# Reshaping a minibinder against an RcnB family protein

The starting design was a 90-residue minibinder that laid three helices against an RcnB family protein from Sphingomonadaceae.

Target sequence: MRKTIIAALIVATAMPSMAMAQSNELRHDRQNIRHEQRDLRDARREYREDWRDYRAKNRTIYARGNWRAPFAYQRFRTGAVMHPNYYANRYYIVNPGRYRLPAASGPNRWVRHYDDAVLVNVRSGRVVQVINGFYW

Starting binder: MPPLEDFLRVVARRLRRDGPERARRLIRLFLRSERREGESEALLFSLSSIFPGAEREEVLFRVRRFADGDESHLERVVDALFEYVRRRAQ

The two are predicted to dock like this:
Amino acid sequence: MRKTIIAALIVATAMPSMAMAQSNELRHDRQNIRHEQRDLRDARREYREDWRDYRAKNRTIYARGNWRAPFAYQRFRTGAVMHPNYYANRYYIVNPGRYRLPAASGPNRWVRHYDDAVLVNVRSGRVVQVINGFYW
Amino acid sequence: MPPLEDFLRVVARRLRRDGPERARRLIRLFLRSERREGESEALLFSLSSIFPGAEREEVLFRVRRFADGDESHLERVVDALFEYVRRRAQ
Repeated sequence: MRKTIIAALIVATAMPSMAMAQSNELRHDRQNIRHEQRDLRDARREYREDWRDYRAKNRTIYARGNWRAPFAYQRFRTGAVMHPNYYANRYYIVNPGRYRLPAASGPNRWVRHYDDAVLVNVRSGRVVQVINGFYW
Repeated sequence: MPPLEDFLRVVARRLRRDGPERARRLIRLFLRSERREGESEALLFSLSSIFPGAEREEVLFRVRRFADGDESHLERVVDALFEYVRRRAQ
């Protein structure tokens, strides 16, 4: 859309044309937003299916097992601050590369929290990344 | 946010199926979505683990600027991720 709203004064009958052009622009923008939302939604479905299939073929290492803790489940989000009890050394995920997790660096450590994998900054307690439902 | 490599595997599939323009669009949509969802720090961590050397520092700088709202850096980040995907698809 290369038409400018200012150009409406250049053409005497342009007022209906300007309104129609703005209406068409809004409609195209709304359609584009819908297409973009669908594309991203479909791609996210694809990786969740790939991830599910991969875990099913590797069930042994992603098994929930007998993991236990003296605290209740809390759903952590990126940016939240975890109390140090949640990232004591005993909860560290050993060998994150085995699980296709990127290596933790600096103050960051991958910890298990129930069925989730949480990347936490152990100096501040700040949650950097969460992967819900990591263990099956 | 999922591990970045899992998403990039989907991008590689889309590159093969739909061509480079659609693959680049998907990367762009993902970056904007993760910023909107407050996942910029997870993006920075993930990008630091896949790019080496001077390329790493440039990409991280641009992602920080993008996360702070400076859209002028978005396409350079898209370029870097697209080239990463293309090289690994060989």

The binder's first two helices lay along a helical stretch of the target, with V10 against target A43, E46 and Y47, and charged side chains pairing up nearby. Its third helix reached the target's strands and loops, where binder F45 nestled among P102, A103, A104, W110 and L119.

All structures and binding effects described here were computed, and none was measured. Each design was built on the best so far, the incumbent, and compared with it.

## L29→R

Binder L29, in helix 2, rested against target E36. With arginine there, predicted affinity was essentially unchanged, and the starting design stayed the incumbent. R29 formed a salt bridge with E36 and touched L40, but the pairing may only have repaid the cost of ordering and desolvating a long side chain.

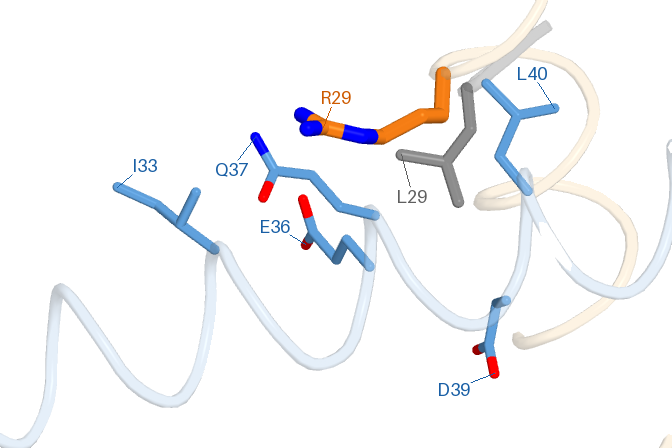
L29→R near target E36, D39 and L40, with the old side chain gray, the new one orange and target residues blue. Throughout, dashed lines are the polar contacts of just the one model drawn; the discussion ignores those that don't recur across predictions.

## L26→F

Binder L26, also in helix 2, packed against target L40 and A43. Phenylalanine made predicted binding far weaker and was dropped. No reliable pose emerged, so I can only infer that the rigid ring was too bulky for the space leucine filled.

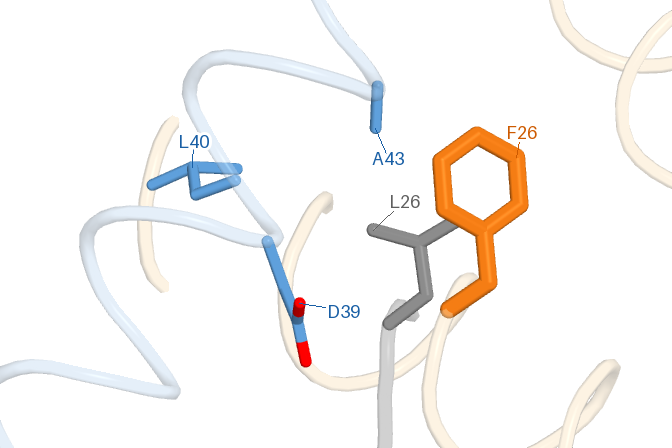
L26→F beside target D39, L40 and A43.

## R13→T

From helix 1, binder R13 formed salt bridges with target E46 and D50. The threonine design ranked far lower. T13 kept no consistent contact, and binder E41 also lost its packing on target V128. A short, neutral side chain presumably could neither reach nor compensate the acidic pair.

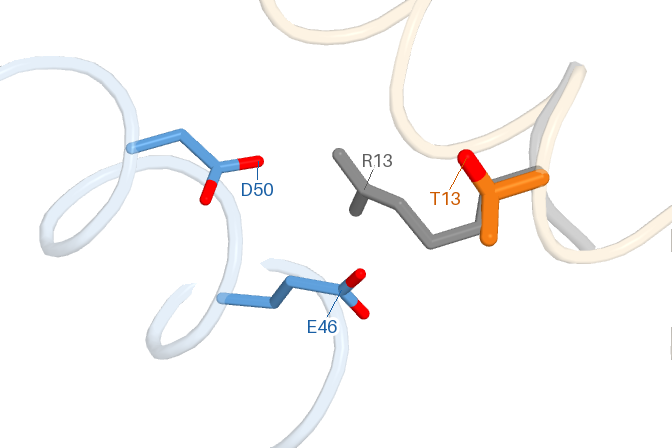
R13→T with target E46 and D50.

## P2→T and L26→Q

Binder P2, in the N-terminal loop, lay against target Y47, while L26 covered target L40 and A43. Changing them to threonine and glutamine was expected to reduce affinity sharply. The complex could not be placed with confidence. Both changes put polar groups into nonpolar contacts, but their effects could not be separated.

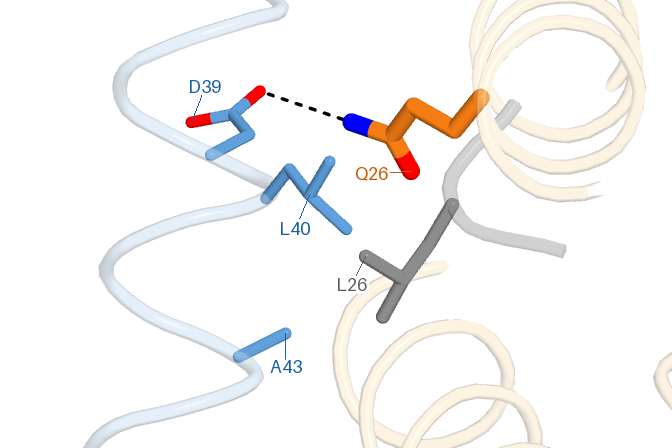
L26→Q beside target D39, L40 and A43.

## L29→N and E39→Q

This design put asparagine at binder L29, which touched target E36, and glutamine at E39 in helix 3, which hydrogen-bonded to target T78. It outperformed the incumbent in silico, and both changes were carried forward.

N29 only grazed target E36 and L40, Q39 preserved the bond to T78, and binder P3 gained packing on target Y47. Amides may have suited these polar surroundings better than a leucine and a carboxylate, though neither change could claim the gain alone.

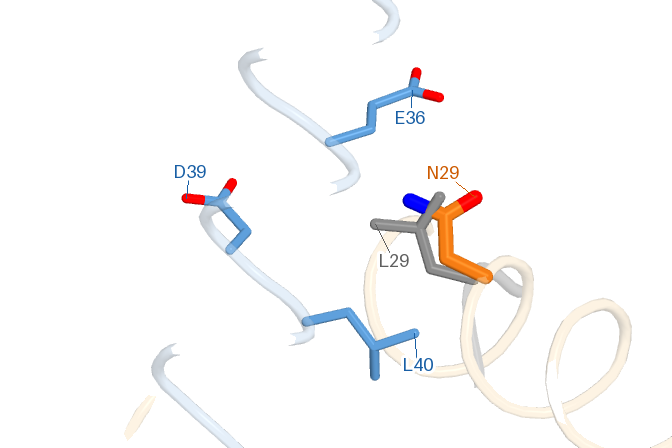
L29→N near target E36, D39 and L40.

## N29→A

The new binder N29, in faint contact with target E36 and L40, was trimmed to alanine. Predicted affinity was lower, so asparagine stayed.

A29 packed on target L40, and the binder's N-terminus rearranged. P2 and F7 picked up target W51 and Y47, respectively, but M1 lost its backbone hydrogen bond to Q129, and P3 left Y47 and I131. Those distant losses may have mattered, although the local contacts did not explain them.

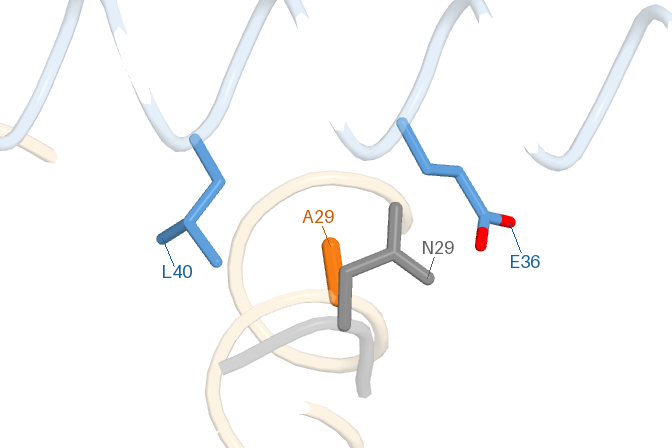
N29→A with target E36 and L40.

## R14→T

Binder R14, in helix 1, lay across target A43 and formed a salt bridge with E46. The threonine design underperformed in silico. T14 made no lasting contact, and binder R25 stopped packing on target E36. Arginine had probably contributed both reach and charge.

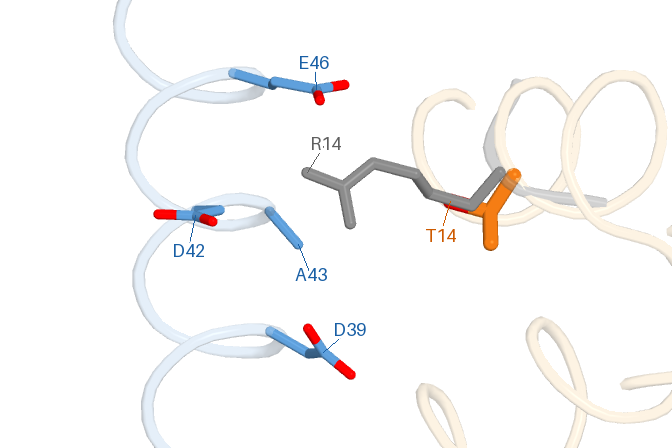
R14→T near target D39, D42, A43 and E46.

## L26→K

Lysine replaced binder L26 over target L40 and A43. Predicted affinity fell steeply, and no dependable pose was found. Despite the acidic residues nearby, this spot was nonpolar, and burying a charge there would likely be costly.

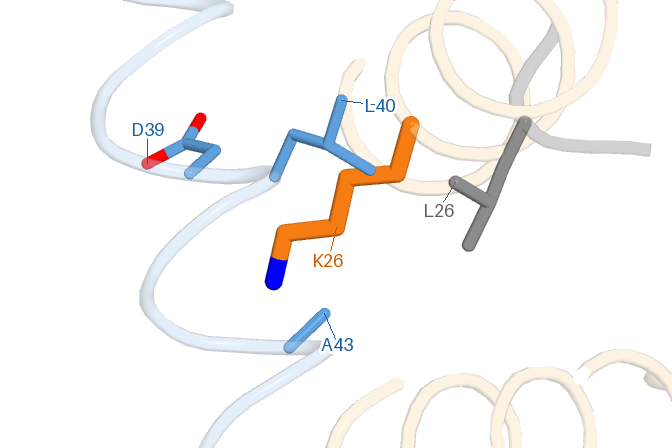
L26→K beside target D39, L40 and A43.

## L26→F and E41→Q

Phenylalanine at binder L26, the contact to target L40 and A43, was paired with glutamine at E41. That helix 3 glutamate packed on target R126 and V128 and formed a salt bridge with R126. The design ranked far lower, with its placement uncertain. L26→F had been enough to do this earlier, so little could be learned about Q41.

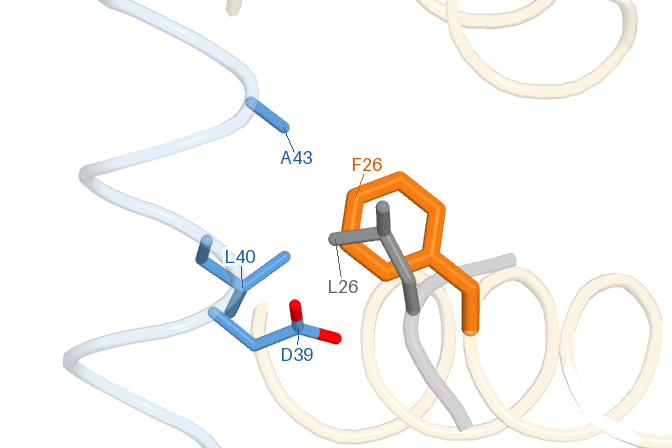
L26→F, from the paired design, with target D39, L40 and A43.

## E41→Y

Binder E41 alone became tyrosine, at its contact with target R126 and V128. Predicted binding was much weaker.

Y41 lay against target loop residues T78 and G79 instead of the strand. Binder P3 and D6 lost their packing on target Y47, while F7 gained it. The ring may have been too large to settle where glutamate had.

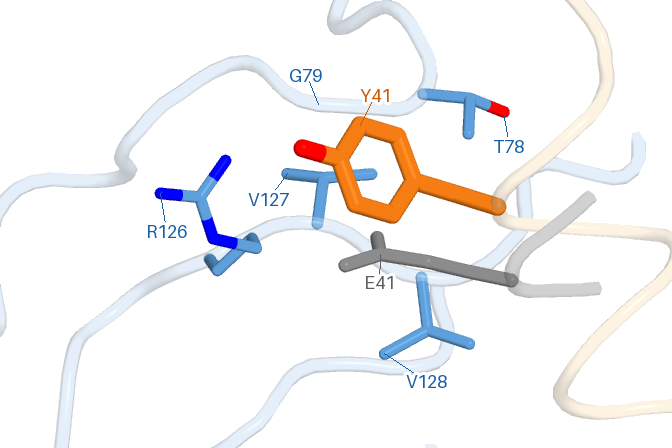
E41→Y among target T78, G79, R126, V127 and V128.

## L26→A and S33→L

In helix 2, alanine replaced binder L26, which packed on target L40 and A43, and leucine replaced S33, which hydrogen-bonded to target R44. The pair underperformed badly in silico and gave no trustworthy pose. Either less nonpolar packing or the loss of the serine hydroxyl could have been responsible.

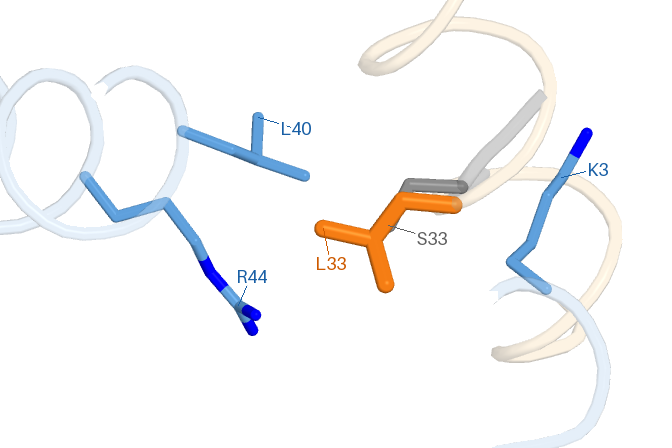
S33→L with target K3, L40 and R44.

## S46→E

Binder S46, in helix 3, just brushed target Q129. Glutamate was expected to reduce affinity greatly, and the binding mode was left unresolved. Serine's light contact may have concealed a tight space with no room for a longer, charged side chain.

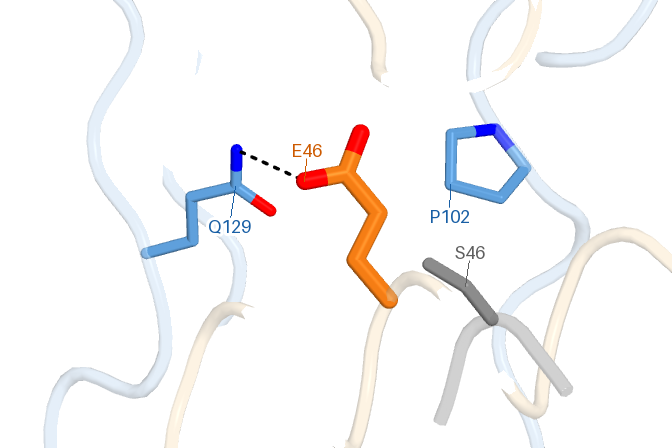
S46→E near target P102 and Q129.

## R14→F

Binder R14, which touched target A43 and paired with E46, was changed to phenylalanine. The design ranked far below the incumbent.

F14 still packed on A43, and binder R17 took up a salt bridge with E46, evidently without making up the loss. Together with the threonine result, this suggested that the acidic surroundings favored a positive charge at position 14 itself.

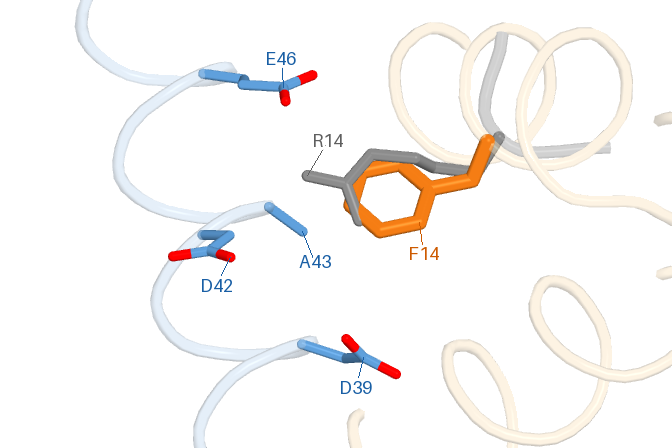
R14→F near target D39, D42, A43 and E46.

## M1→L and P2→I

At the binder's N-terminus, M1 made a backbone hydrogen bond to target Q129, and P2 packed on target Y47. With leucine and isoleucine in their places, predicted binding was weaker.

L1 and I2 only skimmed target I131 and Q129, respectively, and binder P3 lost its packing on I131. Proline's rigidity might have held the loop in register, but neither change was tested alone.

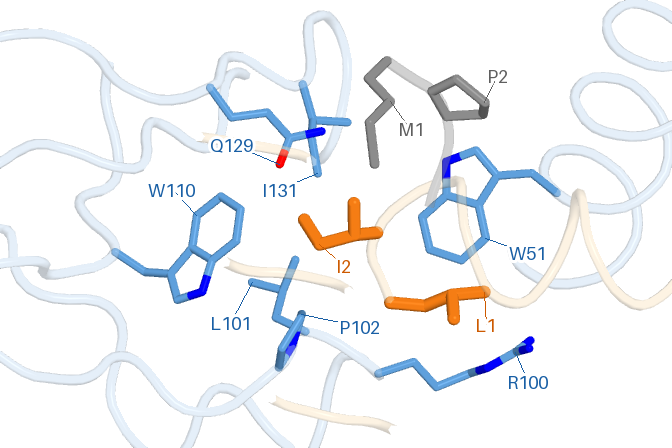
M1→L and P2→I, with the old binder laid onto the new pose, near target W51, R100, P102, Q129 and I131.

## E41→L

Leucine replaced binder E41, which packed on target R126 and V128 and paired with R126's charge. Predicted affinity was higher, and this design became the incumbent.

L41 kept both packing contacts without the salt bridge, and binder A42 gained a backbone-to-backbone hydrogen bond with V128. Leucine probably matched the valine and the arginine's aliphatic stem better than glutamate had, while being compact enough, unlike tyrosine, to stay on the strand.

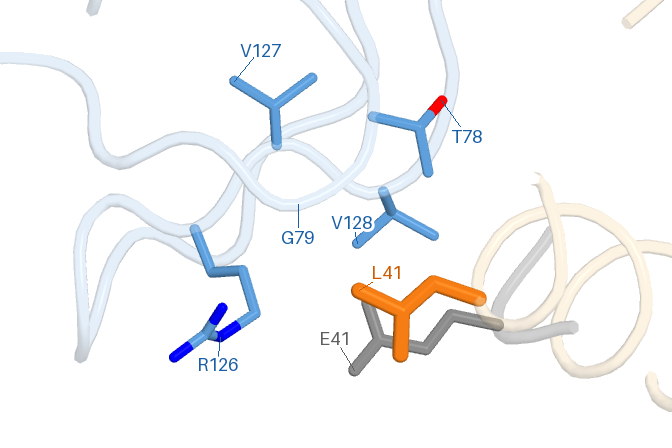
E41→L among target T78, G79, R126, V127 and V128.

## D6→F

Binder D6, in helix 1, formed a salt bridge with target R100. Phenylalanine here was expected to enhance affinity, and the change was kept.

F6 packed against target Y47, D50, W51 and Y54. Binder M1 gained a backbone hydrogen bond with V130, and P2 gained one to Y47 along with packing on W51. Binder F7 and R13 gave up packing on target L40 and E46, respectively. Covering the aromatic patch was likely worth more than the ion pair, and it seemed to seat the N-terminus as well.

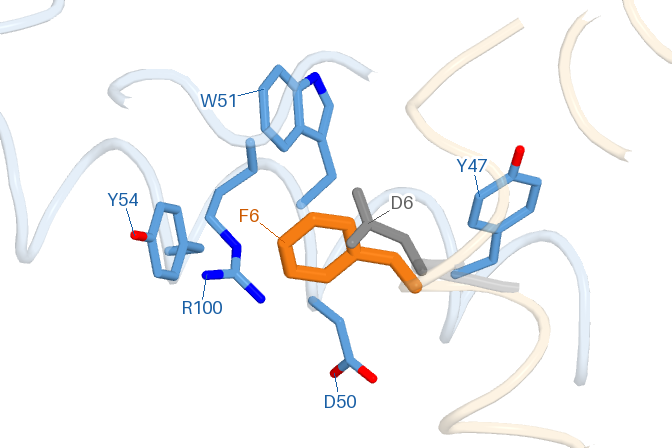
D6→F with target Y47, D50, W51, Y54 and R100.

## S46→R

Binder S46, in marginal contact with target Q129, became arginine. Predicted binding was far weaker, and the incumbent stood.

R46 packed on Q129, and binder P2 and F30 gained contacts with target R48 and R44, respectively. However, binder M1 lost its hydrogen bond to Q129, and both L41's packing and A42's backbone bond to V128 disappeared. Since either charge had fared poorly here, size was the likelier problem, with a long side chain levering helix 3 off the strand.

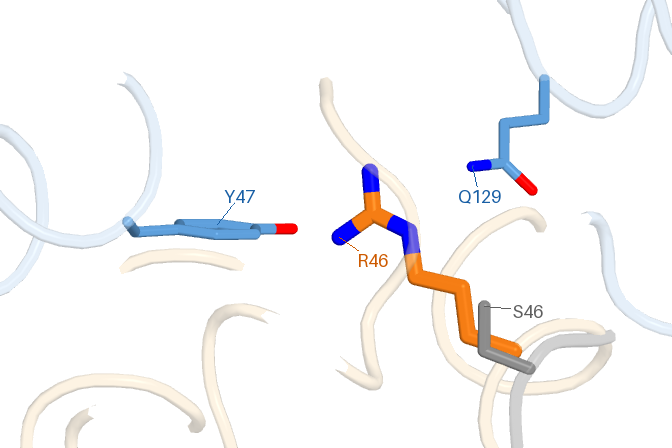
S46→R with target Y47 and Q129.

## The resulting design

The overall best carried D6→F, L29→N, E39→Q and E41→L. It ranked far higher than the start, and its interface was modelled with confidence. In that model, binder N29 hydrogen-bonded to target E36, and binder E5 paired with target R100.

Final binder: MPPLEFFLRVVARRLRRDGPERARRLIRNFLRSERREGQSLALLFSLSSIFPGAEREEVLFRVRRFADGDESHLERVVDALFEYVRRRAQ

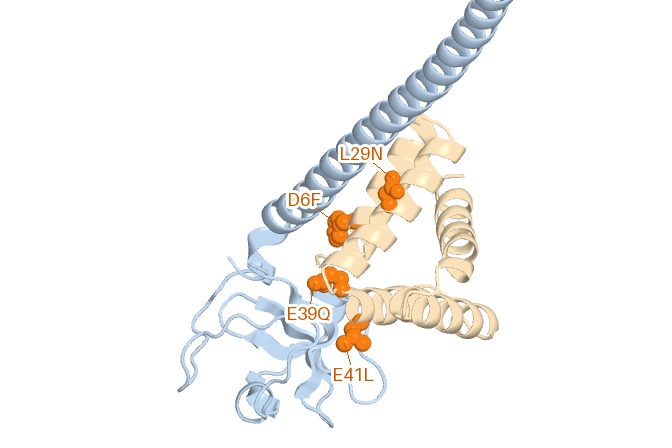
The whole final complex, with the target pale blue, the binder pale orange and side chains that differ from the start as orange spheres.

## What this target wants

The predictions favored nonpolar side chains fitted to each patch: phenylalanine at binder position 6 against target Y47, W51 and Y54, leucine at 26 on L40 and A43, and leucine at 41 on R126 and V128. Binder V10 and F45 also sat at the heart of the interface, though neither was varied.

Around these, the predictions favored arginines at binder positions 13 and 14 facing target E46 and D50, and amides at 29 and 39, which were introduced together. A small serine at 46 and the original N-terminal methionine and proline were compatible with backbone hydrogen bonds to the target's V128–V130 strand.

The changes to avoid, by these predictions, were a ring or a charge at binder position 26, tyrosine at 41, long side chains at 46, and loss of the arginine at 13 or 14. Salt bridges had to be judged individually: those to the target's acidic helix appeared valuable at 13 and 14, a new one at 29 added nothing, and those at 6 and 41 were better traded for packing.